Antibody changes against a Bacillota UPF0102 protein

An aspartate just short of the target's C-terminus puts a negative charge beside a run of nonpolar side chains. The target is UPF0102 protein SAMN05421659_11636 from Bacillota, and the binder is an antibody Fv. Every structure and binding outcome here is a computed prediction, with nothing measured in an assay.

Target sequence: MALNKRVIGAIWEQAAINYLKNIGYEILETNYRCRIGEIDIIAKDEEYFVFIEVKYRKTSFMGDPFDAINSKKQNTIRKTASYYLLCHNLGENTPCRFDAVGILGITITLIKDAF

Starting antibody: VH: QVQLQQPGAELVKPGASVKLSCKASGYNFTDSTMHWVKQRPGRGLEWIGRIIPRLGTTKYNEKFKSKATLTVDKPSSTAYMQLSSLTSEDSAVYYCARDLNVNGGEFEYWGQGTTLTVSS VL: QAVVTQESALTTSPGETVTLTCRSSTGAVTRANYANWVQEKPDHLFTGLIGGRLNRVPGVPARFSGSLIGDKAALTITGAQTEDEAIYFCALDIGRGWVFGGGTKLTVL

Co-folded model of the target and the binder:
């Protein structure tokens, strides 16, 4: 049912947030949206602004969660991140990075500098 | 256990291209990133680039952007580096190195290297 | 044009503590540079020692530790052993890619 998708998404985004905090990331914002697109988690890892996409799959039958992060999604995230930096008066030389978090069942996988 | 198998040597002529392979075993190939590194005697190590097999995304050292092309074949768990327009400056040992992101080191495990000789 | 600088050579004795350093031309080395330390032994045998969060790679002996000291990354070998004679490279992530240092040849008498 469509209702369960939103609840499931929120649960697993919180799991990703907890994982990222445990490895030392500082969470700045969640579910950032603008007219260009959205970013699931914006964090800081030392000096880097990290823009993070989170995908969840309950089982392997649903496919690799990372398959959902295609080049179109990557480009949208890059553009959305540029807009975020502009709105926060951060220059083009601001250290930034794009990470991906895949959740398969209860297993969380982080890919740093994914795209 | 974990192995990164590389051919020991390649001999090629100037101007040609070569495709160096790195076959991974003993771990899930798509759970890691693969780096490529060049070593010339007395010149230390140069990072060429890396590829993320799960996403197919690449990042290159600016010096190598027009020289090297990184690809993967997921079914065979093999990473490839193609070097184009070969010159004597490309004669070196080339390594693949595994990066498990936060689970280990970024240059945790290395292949034995392929010695590339570019000779007329 | 980032340059990563290491001591060219260091000599120590079994049982001694030795520290190798790694400096960047782009500024102070911070945790955001994800300093890695790698050991090269004869016949091109490369082994990762320290990962980018100053973590010891699994299986690496406890005498190896990574740290930041002042503006530099550091590899400390506490109680050096004869088998630690090797070349040690650091690698720093400078944002646009990785840069390796020139390597430090460690001699253990």
């Amino acid at each position: 049912m469509a209702l369960n998708k939103r609840v499931i998404g929120a649960i697993w985004e919180q799991a990703a947030i907890n994982y990222l905090k445990n490895i030392g990331y500082e969470i700045l914002e969640t579910n950032y949206r603008c007219r260009i697109g959205e970013i699931d988690i914006i964090a800081k890892d030392e000096e880097y602004f990290v823009f993070i996409e989170v995908k969840y799959r309950k089982t392997s039958f649903m496919g690799d969660p990372f398959d959902a992060i295609n080049s179109k999604k990557q480009n949208t995230i890059r553009k959305t991140a540029s807009y975020y930096l502009l709105c926060h008066n951060l220059g083009e030389n601001t250290p930034c990075r794009f990470d991906a978090v895949g959740i398969l069942g209860i297993t969380i996988t982080l890919i740093k500098d994914a795209f | 256990q974990v192995q990164l198998q590389q051919p020991g040597a390649e001999l090629v002529k100037p101007g040609a291209s070569v495709k160096l392979s790195c076959k991974a075993s003993g771990y899930n190939f798509t759970d890691s990133t693969m780096h490529w590194v060049k070593q010339r005697p007395g010149r230390g190590l140069e990072w060429i680039g890396r590829i993320i097999p799960r996403l197919g995304t690449t990042k290159y050292n600016e010096k190598f952007k027009s020289k090297a092309t990184l690809t993967v074949d997921k079914p065979s768990s093999t990473a490839y580096m193609q070097l184009s327009s070969l010159t004597s400056e490309d004669s070196a040992v080339y390594y693949c190195a595994r990066d498990l992101n936060v689970n280990g080191g970024e240059f945790e495990y290395w292949g034995q290297g392929t010695t590339l000789t570019v000779s007329s | 044009q980032a340059v990563v600088t290491q001591e060219s050579a260091l000599t120590t004795s079994p049982g001694e503590t030795v520290t190798l350093t790694c400096r960047s031309s782009t500024g102070a080395v911070t945790r955001a540079n994800y300093a890695n330390w790698v050991q090269e032994k004869p016949d091109h045998l490369f082994t990762g020692l320290i990962g980018g969060r100053l973590n010891r790679v699994p299986g690496v002996p406890a005498r190896f530790s990574g740290s930041l000291i002042g503006d530099k990354a550091a590899l400390t070998i506490t109680g050096a052993q004869t088998e630690d004679e090797a070349i040690y490279f650091c690698a720093l992530d400078i944002g646009r890619g990785w840069v390796f240092g020139g390597g430090t040849k460690l001699t253990v008498l």

Numbering is sequential along each chain. Antibody residues are marked heavy-chain or light-chain, and unmarked ones are the target's. At the start, the heavy chain's CDR-H2 loop meets D64, F66 and the tail from I111 to F115, while the light chain covers D45, E46, Y48 and R97. Each round alters the working design, the best so far.

Heavy-chain V102, in CDR-H3, grazes Y19, I23, L110 and K112. Is V102->G bad news for predicted binding? No, it improves, and the change is kept. The glycine makes no steady contact, and light-chain R53 loses its salt bridge to D45. The contacts do not explain the gain, though a more flexible loop might.

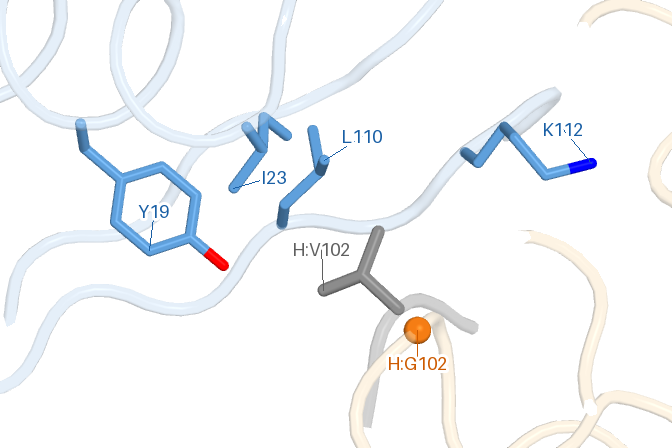
Heavy-chain V102->G near Y19, I23, L110 and K112, with the old side chain gray, the new one orange and target residues blue. These views use one predicted model apiece and draw its polar contacts as dashes; some don't hold up in repeat predictions, and the text doesn't count them.

Heavy-chain R54 lies against F66 and forms a salt bridge with D64, while light-chain A32, in CDR-L1, rests on E46 and Y48. Is the heavy-chain R54->L + light-chain A32->V variant a stronger or weaker binder than the working design? Weaker, as modelled, so it is dropped. The valine adds contact with D45, but the leucine touches R57 instead of D64 and F66. The lost charge pair is the likelier cost.

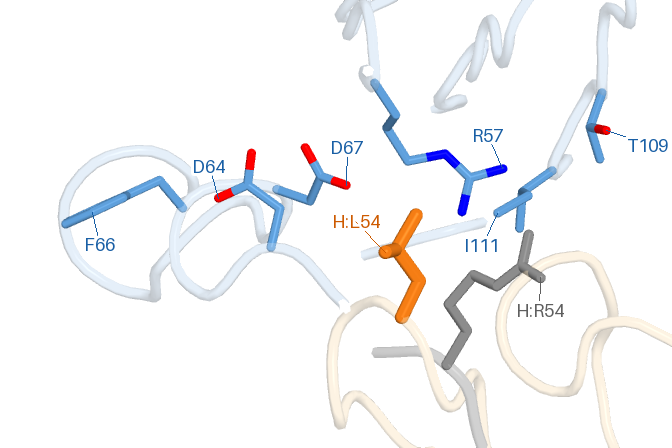
Heavy-chain R54->L with R57, D64 and F66.

Heavy-chain D31, in CDR-H1, has no steady partner, and light-chain R53, in CDR-L2, touches I23 and hydrogen-bonds to its backbone. What effect does heavy-chain D31->M + light-chain R53->K have on predicted binding? A very unfavourable one, and neither change stays. No reliable pose emerges, so the contacts cannot show which is responsible.

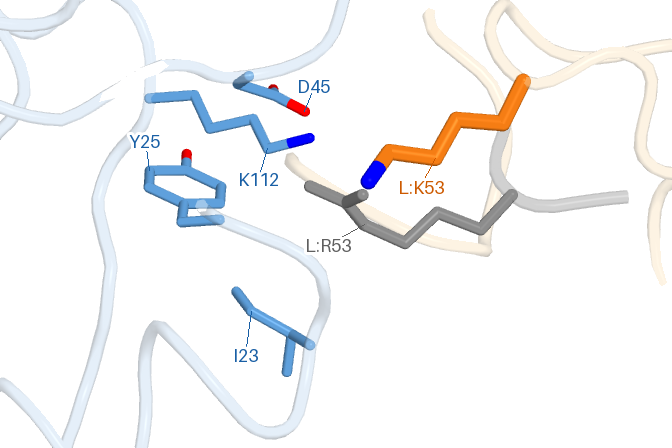
Light-chain R53->K with I23, Y25, D45 and K112.

Heavy-chain R50 holds D113 by a salt bridge and a hydrogen bond to its backbone, while light-chain I94, in CDR-L3, brushes Y48. Which word fits the predicted binding of heavy-chain R50->F + light-chain I94->L, stronger or weaker? Weaker, by far, and the pair is discarded. The antibody's placement becomes uncertain. Phenylalanine can make neither bond to D113, which suggests a cause without clearing the leucine.

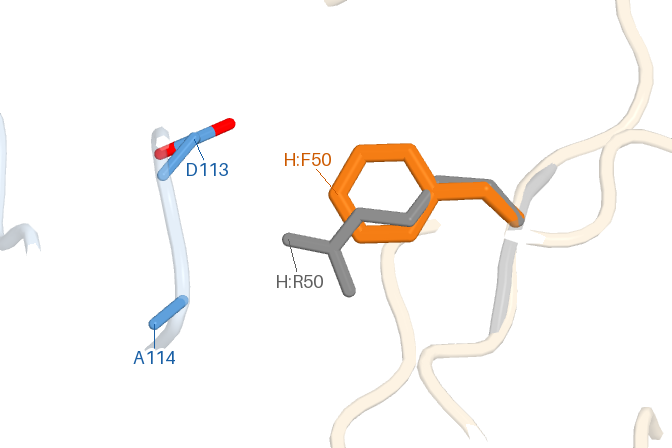
Heavy-chain R50->F beside D113 and A114.

Light-chain A32 still rests on E46 and Y48, and light-chain D93, in CDR-L3, pairs with K112. Is light-chain A32->V + D93->V bad news for predicted binding? No, it rises, and both join the working design. Light-chain V32 fits against E47, Y48 and P95, with a backbone hydrogen bond to Y48, while light-chain V93 only skims Y48. Light-chain Y34 gives up contacts with D45 and K112 to lean on Y48, and light-chain R53 pairs with D45 and E46. Better packing around the Y48 ring may outweigh the lost salt bridge.

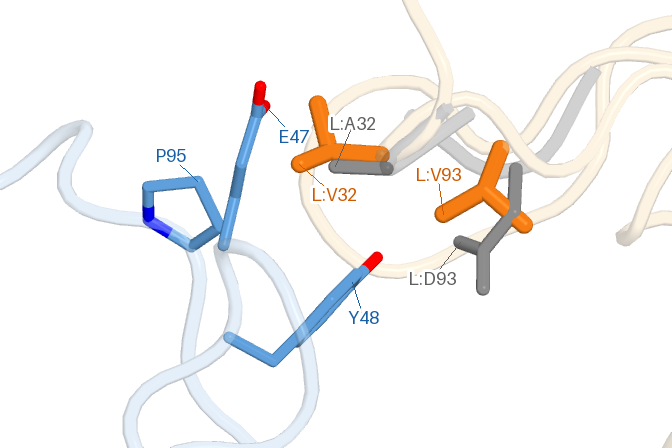
Light-chain A32->V + D93->V with E47, Y48 and P95.

Heavy-chain L55 nestles among F66, I111 and A114, and heavy-chain T57 hydrogen-bonds to the A114 backbone. Does heavy-chain L55->R + T57->V make a stronger or weaker binder? A much weaker one by prediction, so it is set aside. The model finds no dependable pose. Arginine brings charge to a greasy patch and valine lacks threonine's hydroxyl, so either could be responsible.

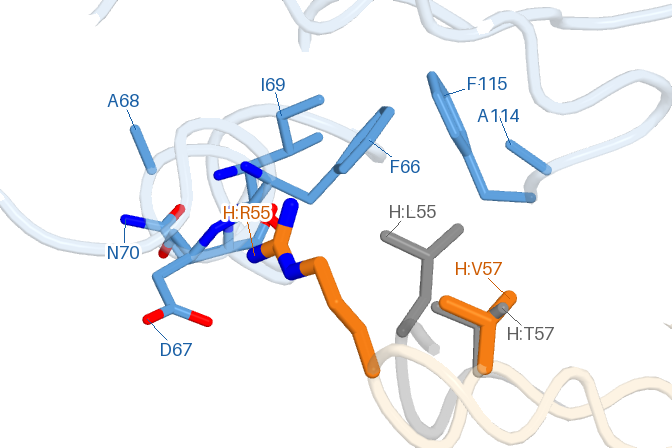
Heavy-chain L55->R + T57->V with F66, I69, A114 and F115.

Heavy-chain R50 grips D113, while heavy-chain R54 pairs with D64 and lies across F66 and I111. How does heavy-chain R50->K + R54->Y affect computed binding? It suffers badly, and both arginines stay. The complex has no trustworthy arrangement. Lysine may fail to reproduce arginine's two-way hold on D113, and tyrosine offers D64 no charge, but these effects cannot be separated.

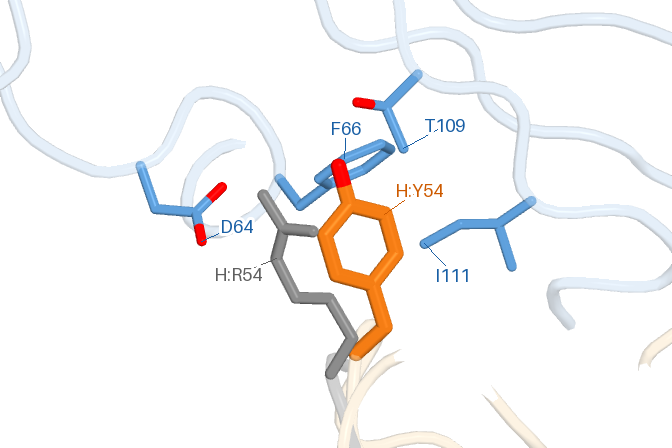
Heavy-chain R54->Y with D64, F66 and I111.

Light-chain R53 pairs with D45 and E46 but sits near the positive R97 and K112, and light-chain V93 skims Y48. Is stronger or weaker the word for light-chain R53->K + V93->W? Stronger, in the prediction, and both carry forward. The lysine keeps the D45 salt bridge and stays near K112, but no longer meets E46 or R97. The tryptophan hardly reaches Y48. Less repulsion from R97 is plausible, though neither change is tested alone.

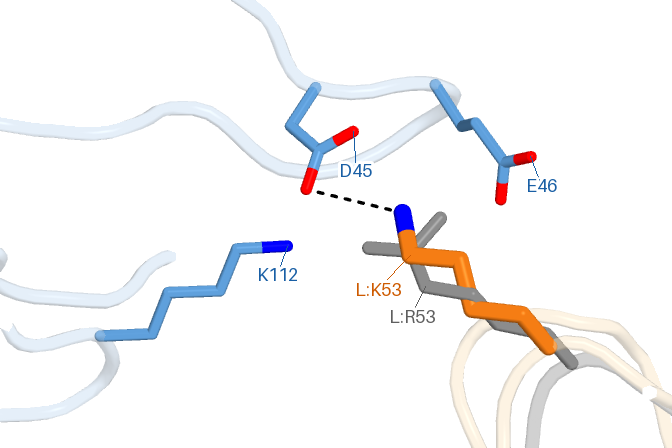
Light-chain R53->K with D45, E46 and K112.

Heavy-chain R50 bonds to D113, and light-chain R31, in CDR-L1, forms a salt bridge with E46. Is heavy-chain R50->I + light-chain R31->G bad news for predicted binding? Yes, it falls steeply, and the pair is rejected. No convincing pose remains, probably because the changes take positive partners away from acids on both sides of the site.

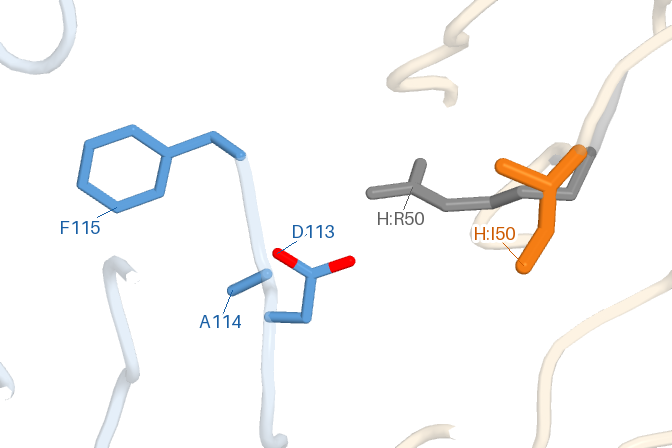
Heavy-chain R50->I with D113, A114 and F115.

Heavy-chain R54 spans D64, F66 and I111, whereas light-chain R96, in CDR-L3, has no lasting contact. Is heavy-chain R54->L + light-chain R96->W stronger or weaker than the working design? Far weaker, as computed, and it goes no further. The pose is uncertain. Losing the D64 salt bridge is the natural suspect, although the tryptophan could contribute.

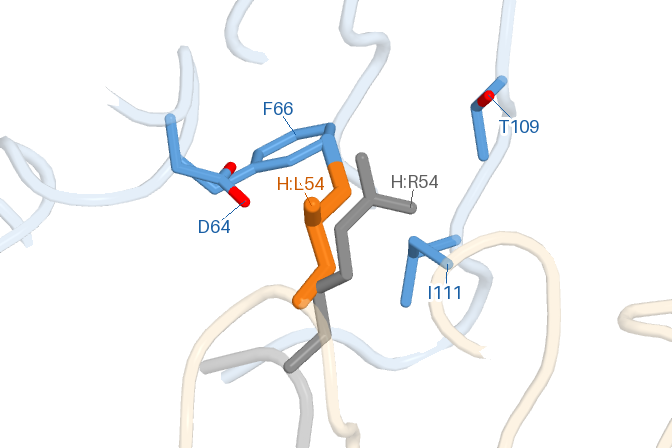
Heavy-chain R54->L with D64, F66 and I111.

Heavy-chain I52 presses on I111 and A114, and light-chain R96 still has no steady partner. What does heavy-chain I52->V + light-chain R96->W do to predicted binding? It improves it, and both are adopted. The valine keeps the same two contacts, and the tryptophan makes no steady ones. Heavy-chain N101 gains contact with K112, while heavy-chain L55 leaves I111. The smaller side chain may let the target's tail settle differently, but the credit cannot be divided.

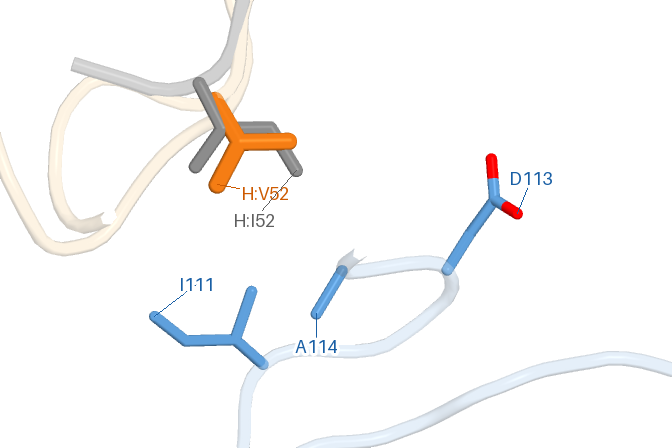
Heavy-chain I52->V with I111, D113 and A114.

Heavy-chain R54 retains its contacts with D64, F66 and I111, while heavy-chain E108, in CDR-H3, has no regular contact. Which describes heavy-chain R54->L + E108->F, stronger or weaker? Much weaker, by prediction, so neither is retained. The leucine touches only F66, and the phenylalanine finds no partner. Losing D64 and I111 probably accounts for part of the drop.

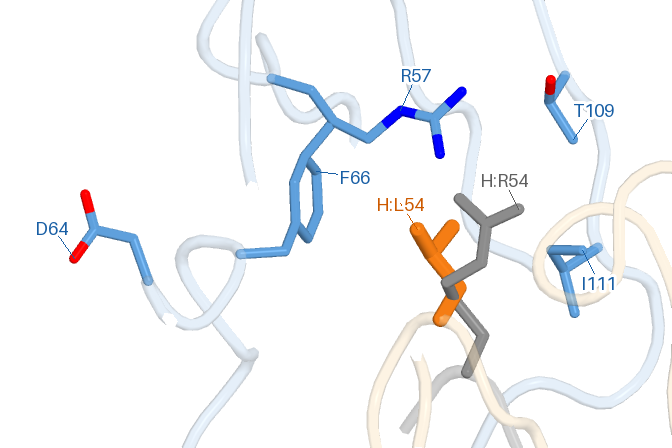
Heavy-chain R54->L with D64, F66 and I111.

With heavy-chain R54 on those same three residues, is R54->L alone bad news for predicted binding? Yes, it declines, and the arginine stays. The leucine again keeps only F66, and a new hydrogen bond from heavy-chain D31 to T109 does not compensate. This isolates the cost of the change. Arginine seems to suit the spot because its long stem covers nonpolar surface while its tip reaches D64.

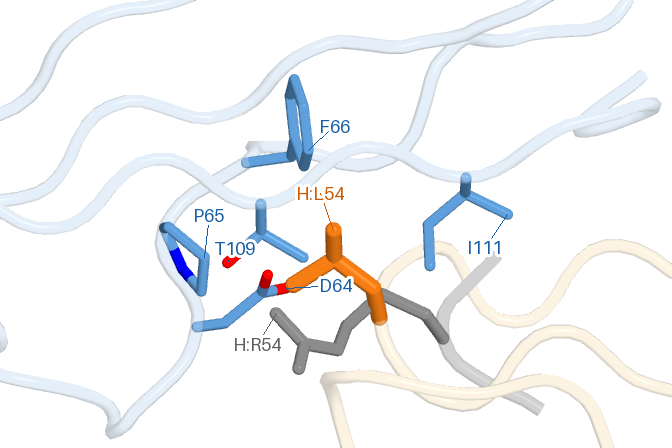
Heavy-chain R54->L with D64, F66, T109 and I111.

Light-chain G95, in CDR-L3, began with a backbone hydrogen bond to Y48 but now has no steady contact. Does G95->N give a stronger or weaker binder? A far weaker one in the model, so glycine stays. The asparagine finds no partner either, though heavy-chain N101 gains a backbone hydrogen bond to K112. Contacts do not explain the loss. The loop may need a bend that glycine adopts most easily.

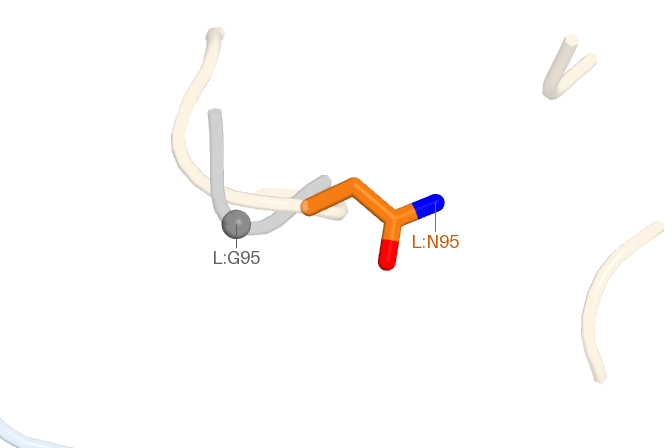
Light-chain G95->N, with no target residue close enough to draw.

Heavy-chain K59, in CDR-H2, supplies a second salt bridge to D113. What is the effect of K59->L on predicted binding? Strongly unfavourable, and the lysine is kept. This single change leaves no credible pose, suggesting that heavy-chain R50 alone is not enough to secure D113.

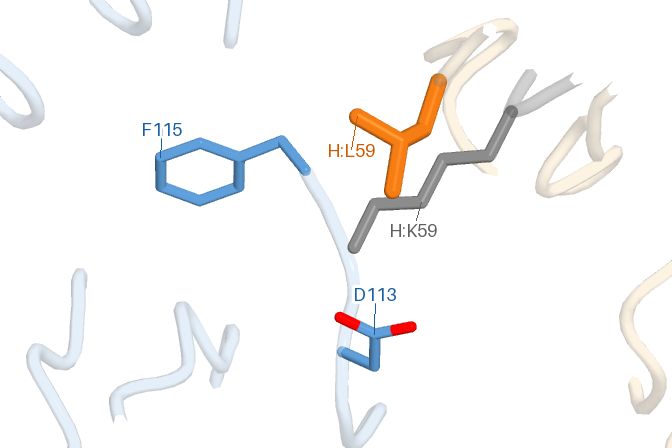
Heavy-chain K59->L with D113 and F115.

Heavy-chain D31 lightly touches T109, and heavy-chain R54 reaches D64, F66 and I111. Is stronger or weaker the word for heavy-chain D31->R + R54->K? Weaker, by a wide predicted margin, and both are dropped. The new arginine rests on T109, the lysine preserves the D64 salt bridge and nonpolar contacts, and light-chain W93 gains a hydrogen bond to Y48. These contacts leave the decline unexplained, and either change could cause it.

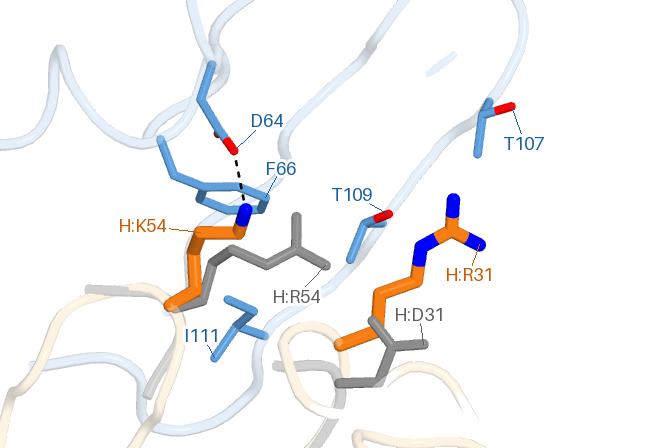
Heavy-chain D31->R + R54->K with D64, F66, T109 and I111.

The best design carries heavy-chain I52->V + V102->G and light-chain A32->V + R53->K + D93->W + R96->W. It is predicted to bind far better than the start, with a confidently modelled interface.

Its sequence: VH: QVQLQQPGAELVKPGASVKLSCKASGYNFTDSTMHWVKQRPGRGLEWIGRIVPRLGTTKYNEKFKSKATLTVDKPSSTAYMQLSSLTSEDSAVYYCARDLNGNGGEFEYWGQGTTLTVSS VL: QAVVTQESALTTSPGETVTLTCRSSTGAVTRVNYANWVQEKPDHLFTGLIGGKLNRVPGVPARFSGSLIGDKAALTITGAQTEDEAIYFCALWIGWGWVFGGGTKLTVL

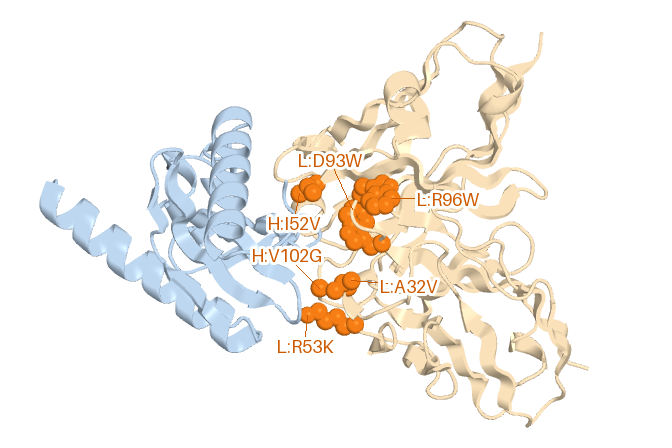
The whole final complex, with the target pale blue, the antibody pale orange and side chains that differ from the start as orange spheres.

The predictions favor positive side chains facing the target's acids: heavy-chain R50 and K59 at D113, heavy-chain R54 at D64, light-chain R31 at E46 and light-chain K53 at D45. Single changes support heavy-chain K59 and R54 directly, while evidence for the rest comes from paired changes.

Between those charges, the models favor modest nonpolar side chains, with heavy-chain V52 on I111 and A114, heavy-chain L55 on F66, I69 and A114, and light-chain V32 on Y48 and P95. Hydrogen bonds from heavy-chain T57 to the A114 backbone, heavy-chain N101 to the K112 backbone and light-chain Y34 to R97 complete the interface.

They also favor glycine at heavy-chain 102 and light-chain 95, despite the lack of steady contact. They argue against trading the partners of D113 and D64 for nonpolar residues and, less certainly, against putting charge at heavy-chain 55 or replacing heavy-chain D31.